# Designing an antibody Fv against glycine cleavage system H protein

The target is glycine cleavage system H protein: MADLHYPADLRYTKEHEWIRVEGNVGTVGITAFAQDQLGDVVFVEVPAVGAEVVQGKQFGTVESVKTVSDLFSPVSGKVVEVNKALEDHPELVNQDPYGQGWMIKVELKDPAELDALMDSAAYQAFLKEAGH

The starting Fv, with heavy (H:) and light (L:) chains each numbered sequentially: VH: QVQLVQSGAEVKKPGSSVKVSCKASGGSISNHRLSWVRQAPGQGLEWMGGILPLLGTTNYAQKFQGRVTITADESTSTAYMELSSLRSEDTAVYYCARAPKNARYSDMDVWGKGTTVTVSS VL: QSVLTQPPSVSAAPGQKVTISCSGSSSNIGKLDVSWYQQLPGTAPKLLIYDNNKRPSGIPDRFSGSKSGTSATLGITGLQTGDEADYYCGTLDIKLKQPAVFGGGTKLTVL

Predicted starting complex, target first:
Amino acid sequence: MADLHYPADLRYTKEHEWIRVEGNVGTVGITAFAQDQLGDVVFVEVPAVGAEVVQGKQFGTVESVKTVSDLFSPVSGKVVEVNKALEDHPELVNQDPYGQGWMIKVELKDPAELDALMDSAAYQAFLKEAGH
Amino acid sequence: QVQLVQSGAEVKKPGSSVKVSCKASGGSISNHRLSWVRQAPGQGLEWMGGILPLLGTTNYAQKFQGRVTITADESTSTAYMELSSLRSEDTAVYYCARAPKNARYSDMDVWGKGTTVTVSS
Amino acid sequence: QSVLTQPPSVSAAPGQKVTISCSGSSSNIGKLDVSWYQQLPGTAPKLLIYDNNKRPSGIPDRFSGSKSGTSATLGITGLQTGDEADYYCGTLDIKLKQPAVFGGGTKLTVL
């Protein structure tokens, strides 16, 4: 727990997704905690460019050697980019969850939705309350 | 209990296409990974590809990439598999199968009865 | 040829025990859970075992599964003539990027 990093420039969900917003586009992935719990990621399924995602609804799945987990969108909007590198290199989710392990980029429909998300300090407190 | 009801047997000429349907009765397909698995006469099972209808995401075995198209229509709870450029070697029984919600493709707990496709040379 | 290797056939008398092996690699069985399927003559396959050793509802406990290293084993005790079928293992293969792959199948004959 103390060894994992949670960048201060991100917003976080209770389902362990992160979003980095630059202009009106948010980049989405899973946290260092999530990839640590999952173990080796072997398969990632995300929607195509042009798909609509909805805050708090499933947008994808991640499959590890241990389990299949649902991915929930931090925001509502349109998918404008997907990380195709994960087709051949799903392990990037483990190796660089906040960089090369990103999953989708979403054009935000409503920036006010970010107010419902946790900052880094709140997310770390949330993890400690759950016994991590 | 969910049942997967497949379309009827087909006889096709080489070079044509076939589209097989698979309708879920008594259940949803939306959150379930659906697979198409074929079995040539006297041979084993061969996974062709699958779809997760909720997300519209597809996966294809490399052998069939470029010839197979898998789609789903959530409004009718029906999946489709279209195989193009048919050859005599494509003569087989084609099964659809469903994994439980949140399960891997390889945990196929519900199977259709199969659709016989005969490609006459 | 499949990346999962099974013996082509096995046989045993009613009441006896048989095992069916499934040999894979570190890109499949070595890392991922294994499922087993039974295909009775003229019928669709039926899921028999998932997550290496778990039985779906309705599968009797005389069917068992295990996994060690890069190999999986289906065990059947108290063999019945109705167990005469083809048996397939299945799993994900990371190297092929294929979320489902089947073994070549094993024909069980109950003598």

Every structure and binding outcome here is a computational prediction, not a measurement.

## 1. Phenylalanine in place of H:Leu52

Does this mutant represent an improvement in predicted binding? H:Leu52, in CDR-H2, only grazes target Glu45 and Thr61.

Result: No, a predicted regression, so the starting design remains the template, the best design so far. The ring brushes the same residues plus target Gln58, and L:Lys97 gains contact with target Glu87. The extra bulk may fit poorly here.

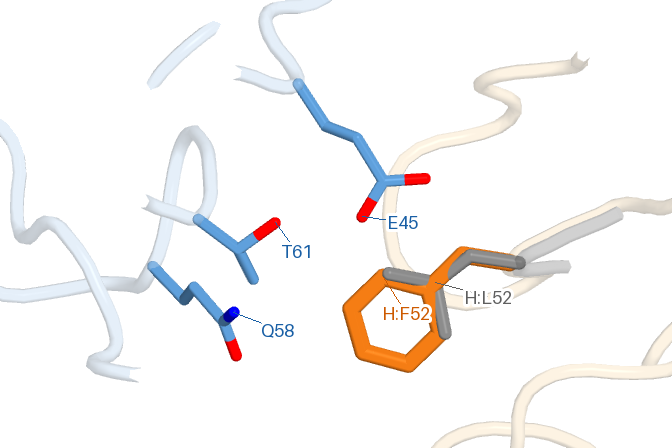
Phenylalanine (orange) in place of H:Leu52 (gray), with target Glu45, Gln58 and Thr61 (blue). In every panel, a dashed line is a polar contact in that particular model; the text counts only contacts that most of the models share.

## 2. Glutamine in place of L:Leu32

Could this mutation cost the binder some grip? L:Leu32, in CDR-L1, lightly touches target Val42, Ser64 and Val65.

Result: Yes, the predicted grip loosens greatly, and the template stays. The mutant cannot be placed reliably on the target. A polar amide probably suits the two valines poorly.

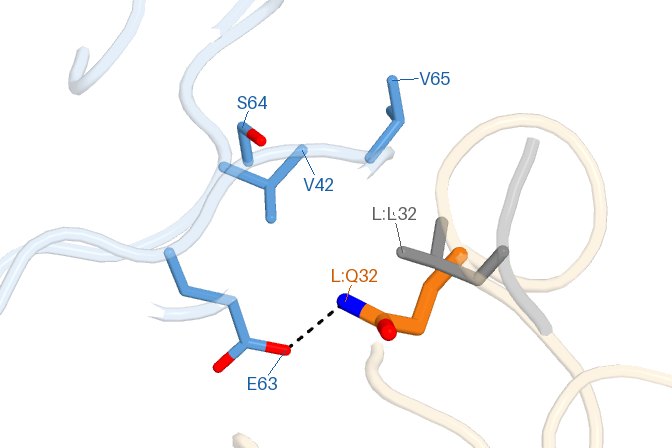
Glutamine in place of L:Leu32, with target Val42, Glu63, Ser64 and Val65.

## 3. Valine in place of L:Ile94

Does this mutation strengthen binding? L:Ile94, in CDR-L3, rests against target Val42.

Result: No, predicted binding stays about the same, and isoleucine is retained. Valine keeps the contact, suggesting that either branched hydrophobic side chain serves.

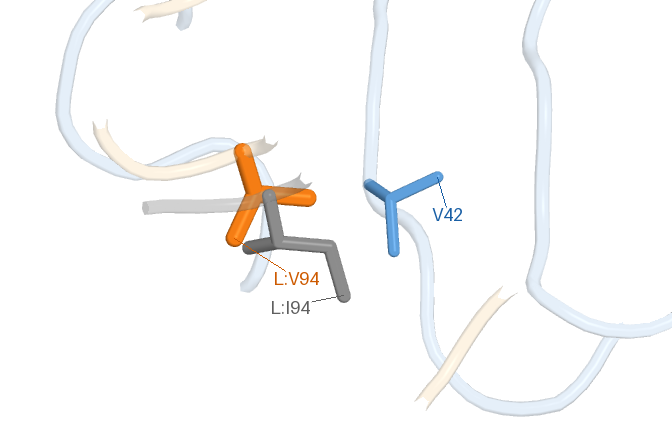
Valine in place of L:Ile94, with target Val42.

## 4. Isoleucine in place of L:Lys31

Does this mutation leave binding unchanged? L:Lys31, in CDR-L1, lies against target Val65.

Result: No, predicted binding goes down, so lysine stays. Isoleucine also meets Val65, so the contacts do not explain the drop. Lysine's charge may suit this acidic target.

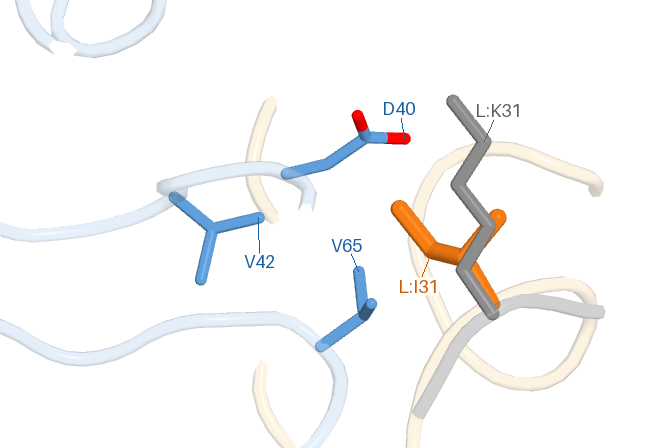
Isoleucine in place of L:Lys31, with target Asp40, Val42 and Val65.

## 5. Tryptophan in place of H:Arg33

Does this mutation make the Fv bind better? H:Arg33, in CDR-H1, forms a salt bridge with target Glu45 and a hydrogen bond to target Thr61.

Result: No, it is predicted to bind far worse, and arginine stays. No dependable binding pose emerges. Tryptophan is bulky and cannot pair charges with Glu45, either of which could be responsible.

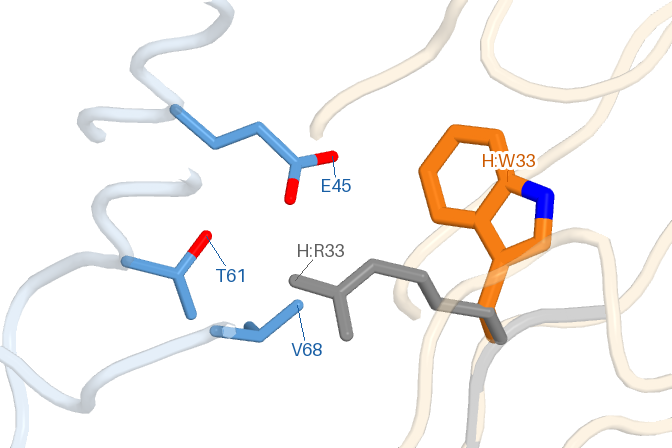
Tryptophan in place of H:Arg33, laid onto the template's pose, with target Glu45, Thr61 and Val68.

## 6. Tyrosine in place of H:His32

Can this mutation be made without losing binding? H:His32, in CDR-H1, has no consistent contact with the target.

Result: Yes, binding is expected to improve, and this mutant becomes the template. Tyrosine makes no lasting contact either. However, H:Lys101 gains a hydrogen bond to target Gln58 and a salt bridge with target Asp70, while H:Arg33 loses its bond to Thr61. Tyrosine may act indirectly by repositioning CDR-H3.

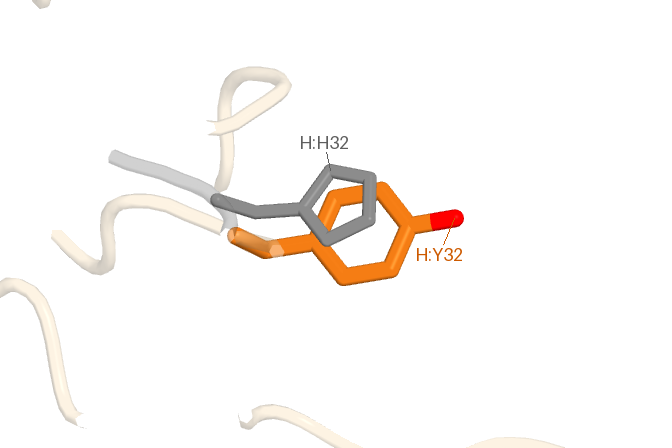
Tyrosine in place of H:His32, with no target residue close enough to draw.

## 7. Leucine in place of H:Asp109

Is this mutant an improvement on the template? H:Asp109, in CDR-H3, does not steadily touch the target.

Result: No, a predicted regression, so aspartate stays. Leucine also remains off the interface. H:Arg33 regains target Thr61 and H:Leu54 meets target Gln58, but H:Lys101 loses both partners and L:Lys97 loses packing against target Asp88. Aspartate may help hold CDR-H3 in shape.

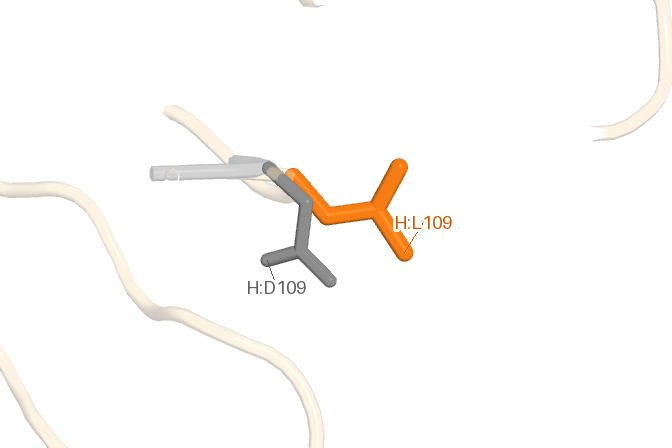
Leucine in place of H:Asp109, with no target residue near enough to show.

## 8. Alanine in place of L:Pro99

Could this mutation loosen the binder's hold? L:Pro99, in CDR-L3, sits against target Phe43.

Result: No, the predicted hold tightens, and alanine joins the template. It has no persistent target contact in this model, and H:Asn59 loses its hydrogen bond to target Glu45, so the contacts leave the gain unexplained. A smaller, less constrained residue may let the loop settle better.

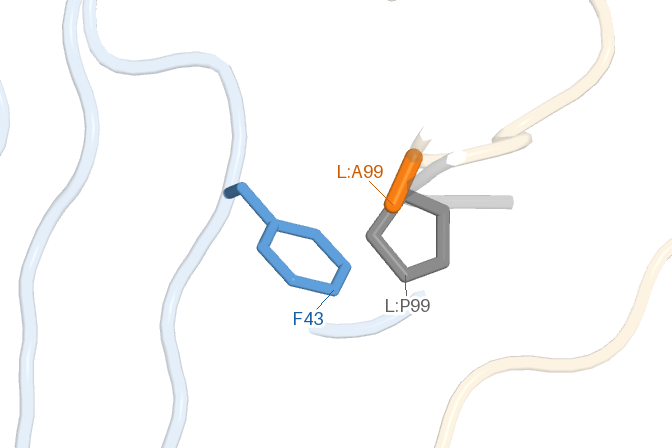
Alanine in place of L:Pro99, with target Phe43.

## 9. Arginine in place of H:Leu52

Does this mutation make binding stronger? H:Leu52 still just brushes target Glu45 and Thr61.

Result: No, predicted binding gets weaker, and leucine stays. Arginine hydrogen-bonds to target Gln58 and Thr61 and forms a salt bridge with target Asp70, but H:Lys101 loses Gln58 and Asp70. H:Arg104 also shifts its packing from target Glu63 to Val68. The new arginine seems to compete for partners already taken and, like phenylalanine, may be too large.

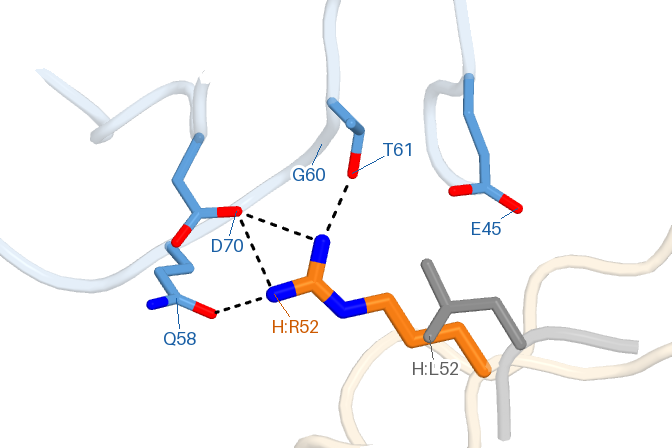
Arginine in place of H:Leu52, with target Glu45, Gln58, Thr61 and Asp70.

## 10. Isoleucine in place of L:Leu32

Is binding unaffected by this mutation? In the current template, L:Leu32 nestles against target Val65.

Result: No, predicted binding goes up, and isoleucine is carried forward. It keeps the Val65 contact, while L:Leu92 gains packing against target Glu63 and L:Lys97 loses its salt bridge with target Asp88. Branching nearer the backbone may improve the fit while preserving the hydrophobic character that glutamine lacks.

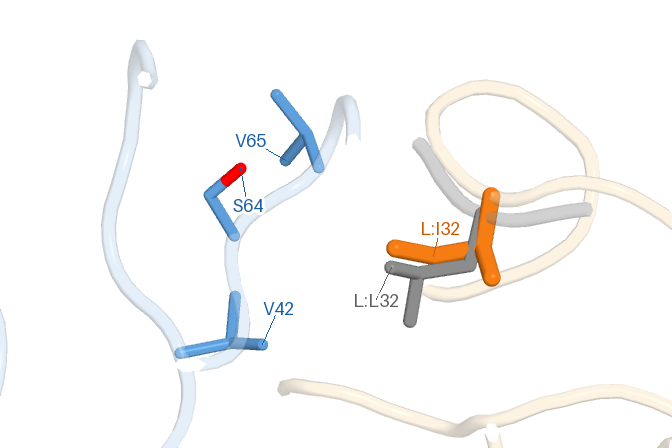
Isoleucine in place of L:Leu32, with target Val42, Ser64 and Val65.

## 11. Valine in place of H:Ala103

Does this mutant bind the target better? H:Ala103, in CDR-H3, makes only glancing contact with target Val68.

Result: No, predicted binding stays about the same, and alanine remains. Valine likewise just skims Val68, so its added carbons apparently contribute little.

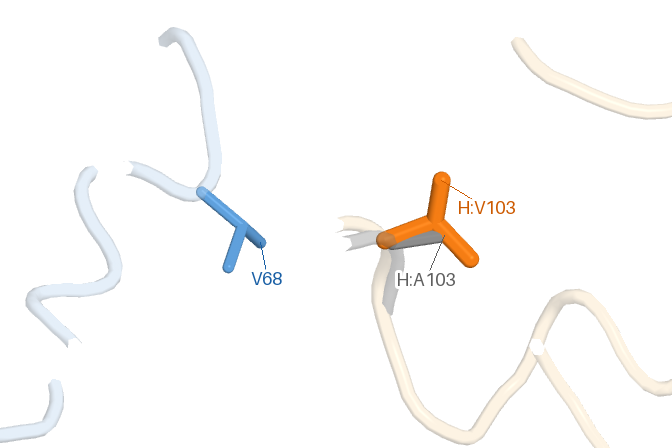
Valine in place of H:Ala103, with target Val68.

## 12. Isoleucine in place of L:Ala99

Can this mutation go in without sacrificing binding? In the present template, L:Ala99 does contact target Phe43.

Result: No, binding is expected to drop, so alanine stays. Isoleucine keeps the contact and H:Asn59 also reaches Phe43, but L:Leu92 loses target Phe43 and Glu63, and H:Leu55 loses target Glu45. With alanine ahead of both proline and isoleucine, space here appears limited.

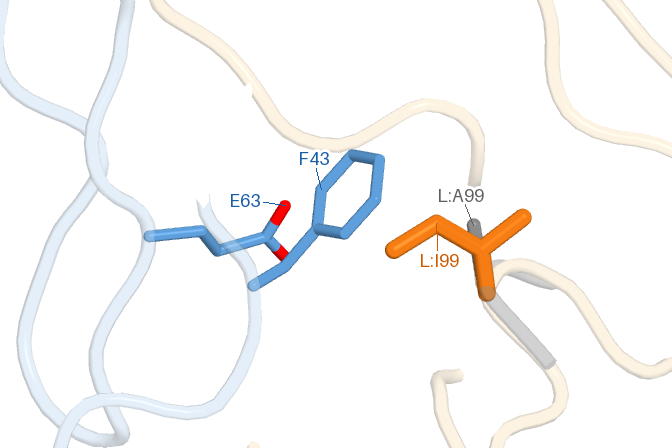
Isoleucine in place of L:Ala99, with target Phe43 and Glu63.

## 13. Phenylalanine in place of L:Ile32

Does this mutation improve binding? L:Ile32 leans on target Val65.

Result: No, a predicted regression, and isoleucine is kept. The ring reaches target Val42 as well as Val65, but L:Leu92 loses Val42 and target Glu63. Phenylalanine probably crowds out its neighbour, so hydrophobicity alone seems insufficient.

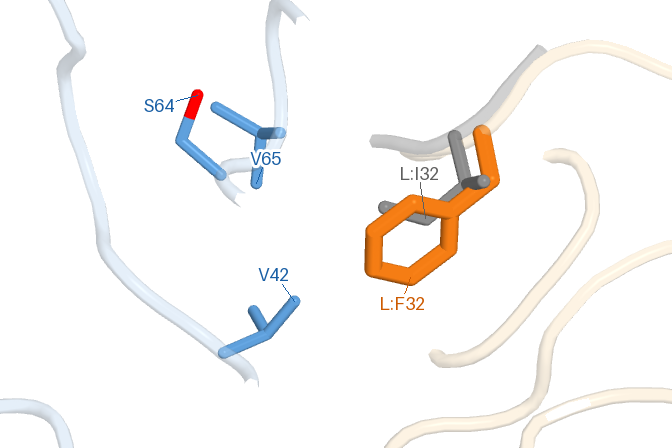
Phenylalanine in place of L:Ile32, with target Val42, Ser64 and Val65.

## 14. Tyrosine in place of H:Asn102

Could this mutation weaken the binder's grip? H:Asn102, in CDR-H3, sits at the fringe of target Val68 and Asp70.

Result: Yes, the predicted grip loosens sharply, and asparagine stays. Tyrosine grazes only Val68, a change too small to explain the fall. The ring may disturb the loop carrying H:Lys101 and H:Arg104.

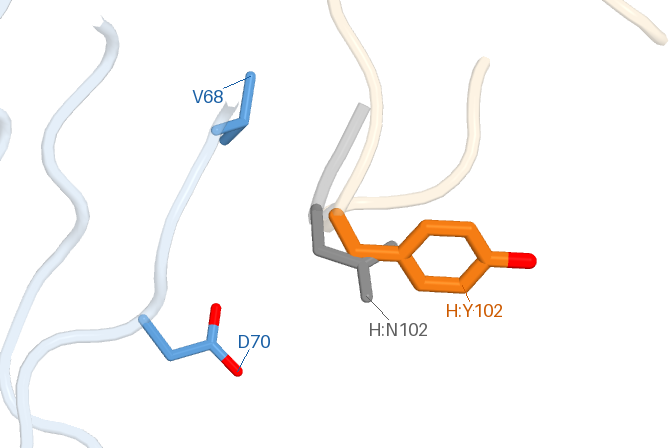
Tyrosine in place of H:Asn102, with target Val68 and Asp70.

## What the target wants from a binder

The best design is mutant 10, which carries H:Tyr32, L:Ile32 and L:Ala99. It is predicted to bind far better than the starting Fv, with a confidently modelled interface.

Its sequence: VH: QVQLVQSGAEVKKPGSSVKVSCKASGGSISNYRLSWVRQAPGQGLEWMGGILPLLGTTNYAQKFQGRVTITADESTSTAYMELSSLRSEDTAVYYCARAPKNARYSDMDVWGKGTTVTVSS VL: QSVLTQPPSVSAAPGQKVTISCSGSSSNIGKIDVSWYQQLPGTAPKLLIYDNNKRPSGIPDRFSGSKSGTSATLGITGLQTGDEADYYCGTLDIKLKQAAVFGGGTKLTVL

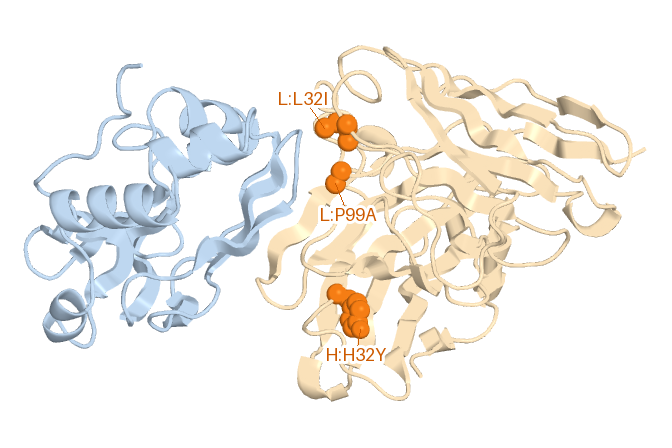
The final complex, with the target pale blue, the binder pale orange and the mutated side chains as orange spheres.

The predictions favor positive side chains facing the target's acidic residues. H:Arg33 pairs with Glu45, H:Lys101 with Asp70 and Gln58, and H:Arg104 with Glu63 and the backbone of Ser64 and Val65. H:Thr57 adds a hydrogen bond to Glu45, and L:Lys97 one to the backbone of Asp88.

They also favor modestly sized hydrophobic residues over target Val42, Phe43 and Val65: L:Ile32, L:Leu92, isoleucine or valine at L:94, and a small alanine at L:99. Beside Val65, L:31 does better as lysine than isoleucine. H:Leu54 and H:Leu55 cover target Gln58 to Gly60, while H:Tyr32 and H:Asp109 appear to help from outside the interface.

The models discourage large aromatic rings at H:33, H:52, H:102 and L:32, glutamine at L:32, and new contacts that come at the expense of those made by H:Lys101 or L:Leu92.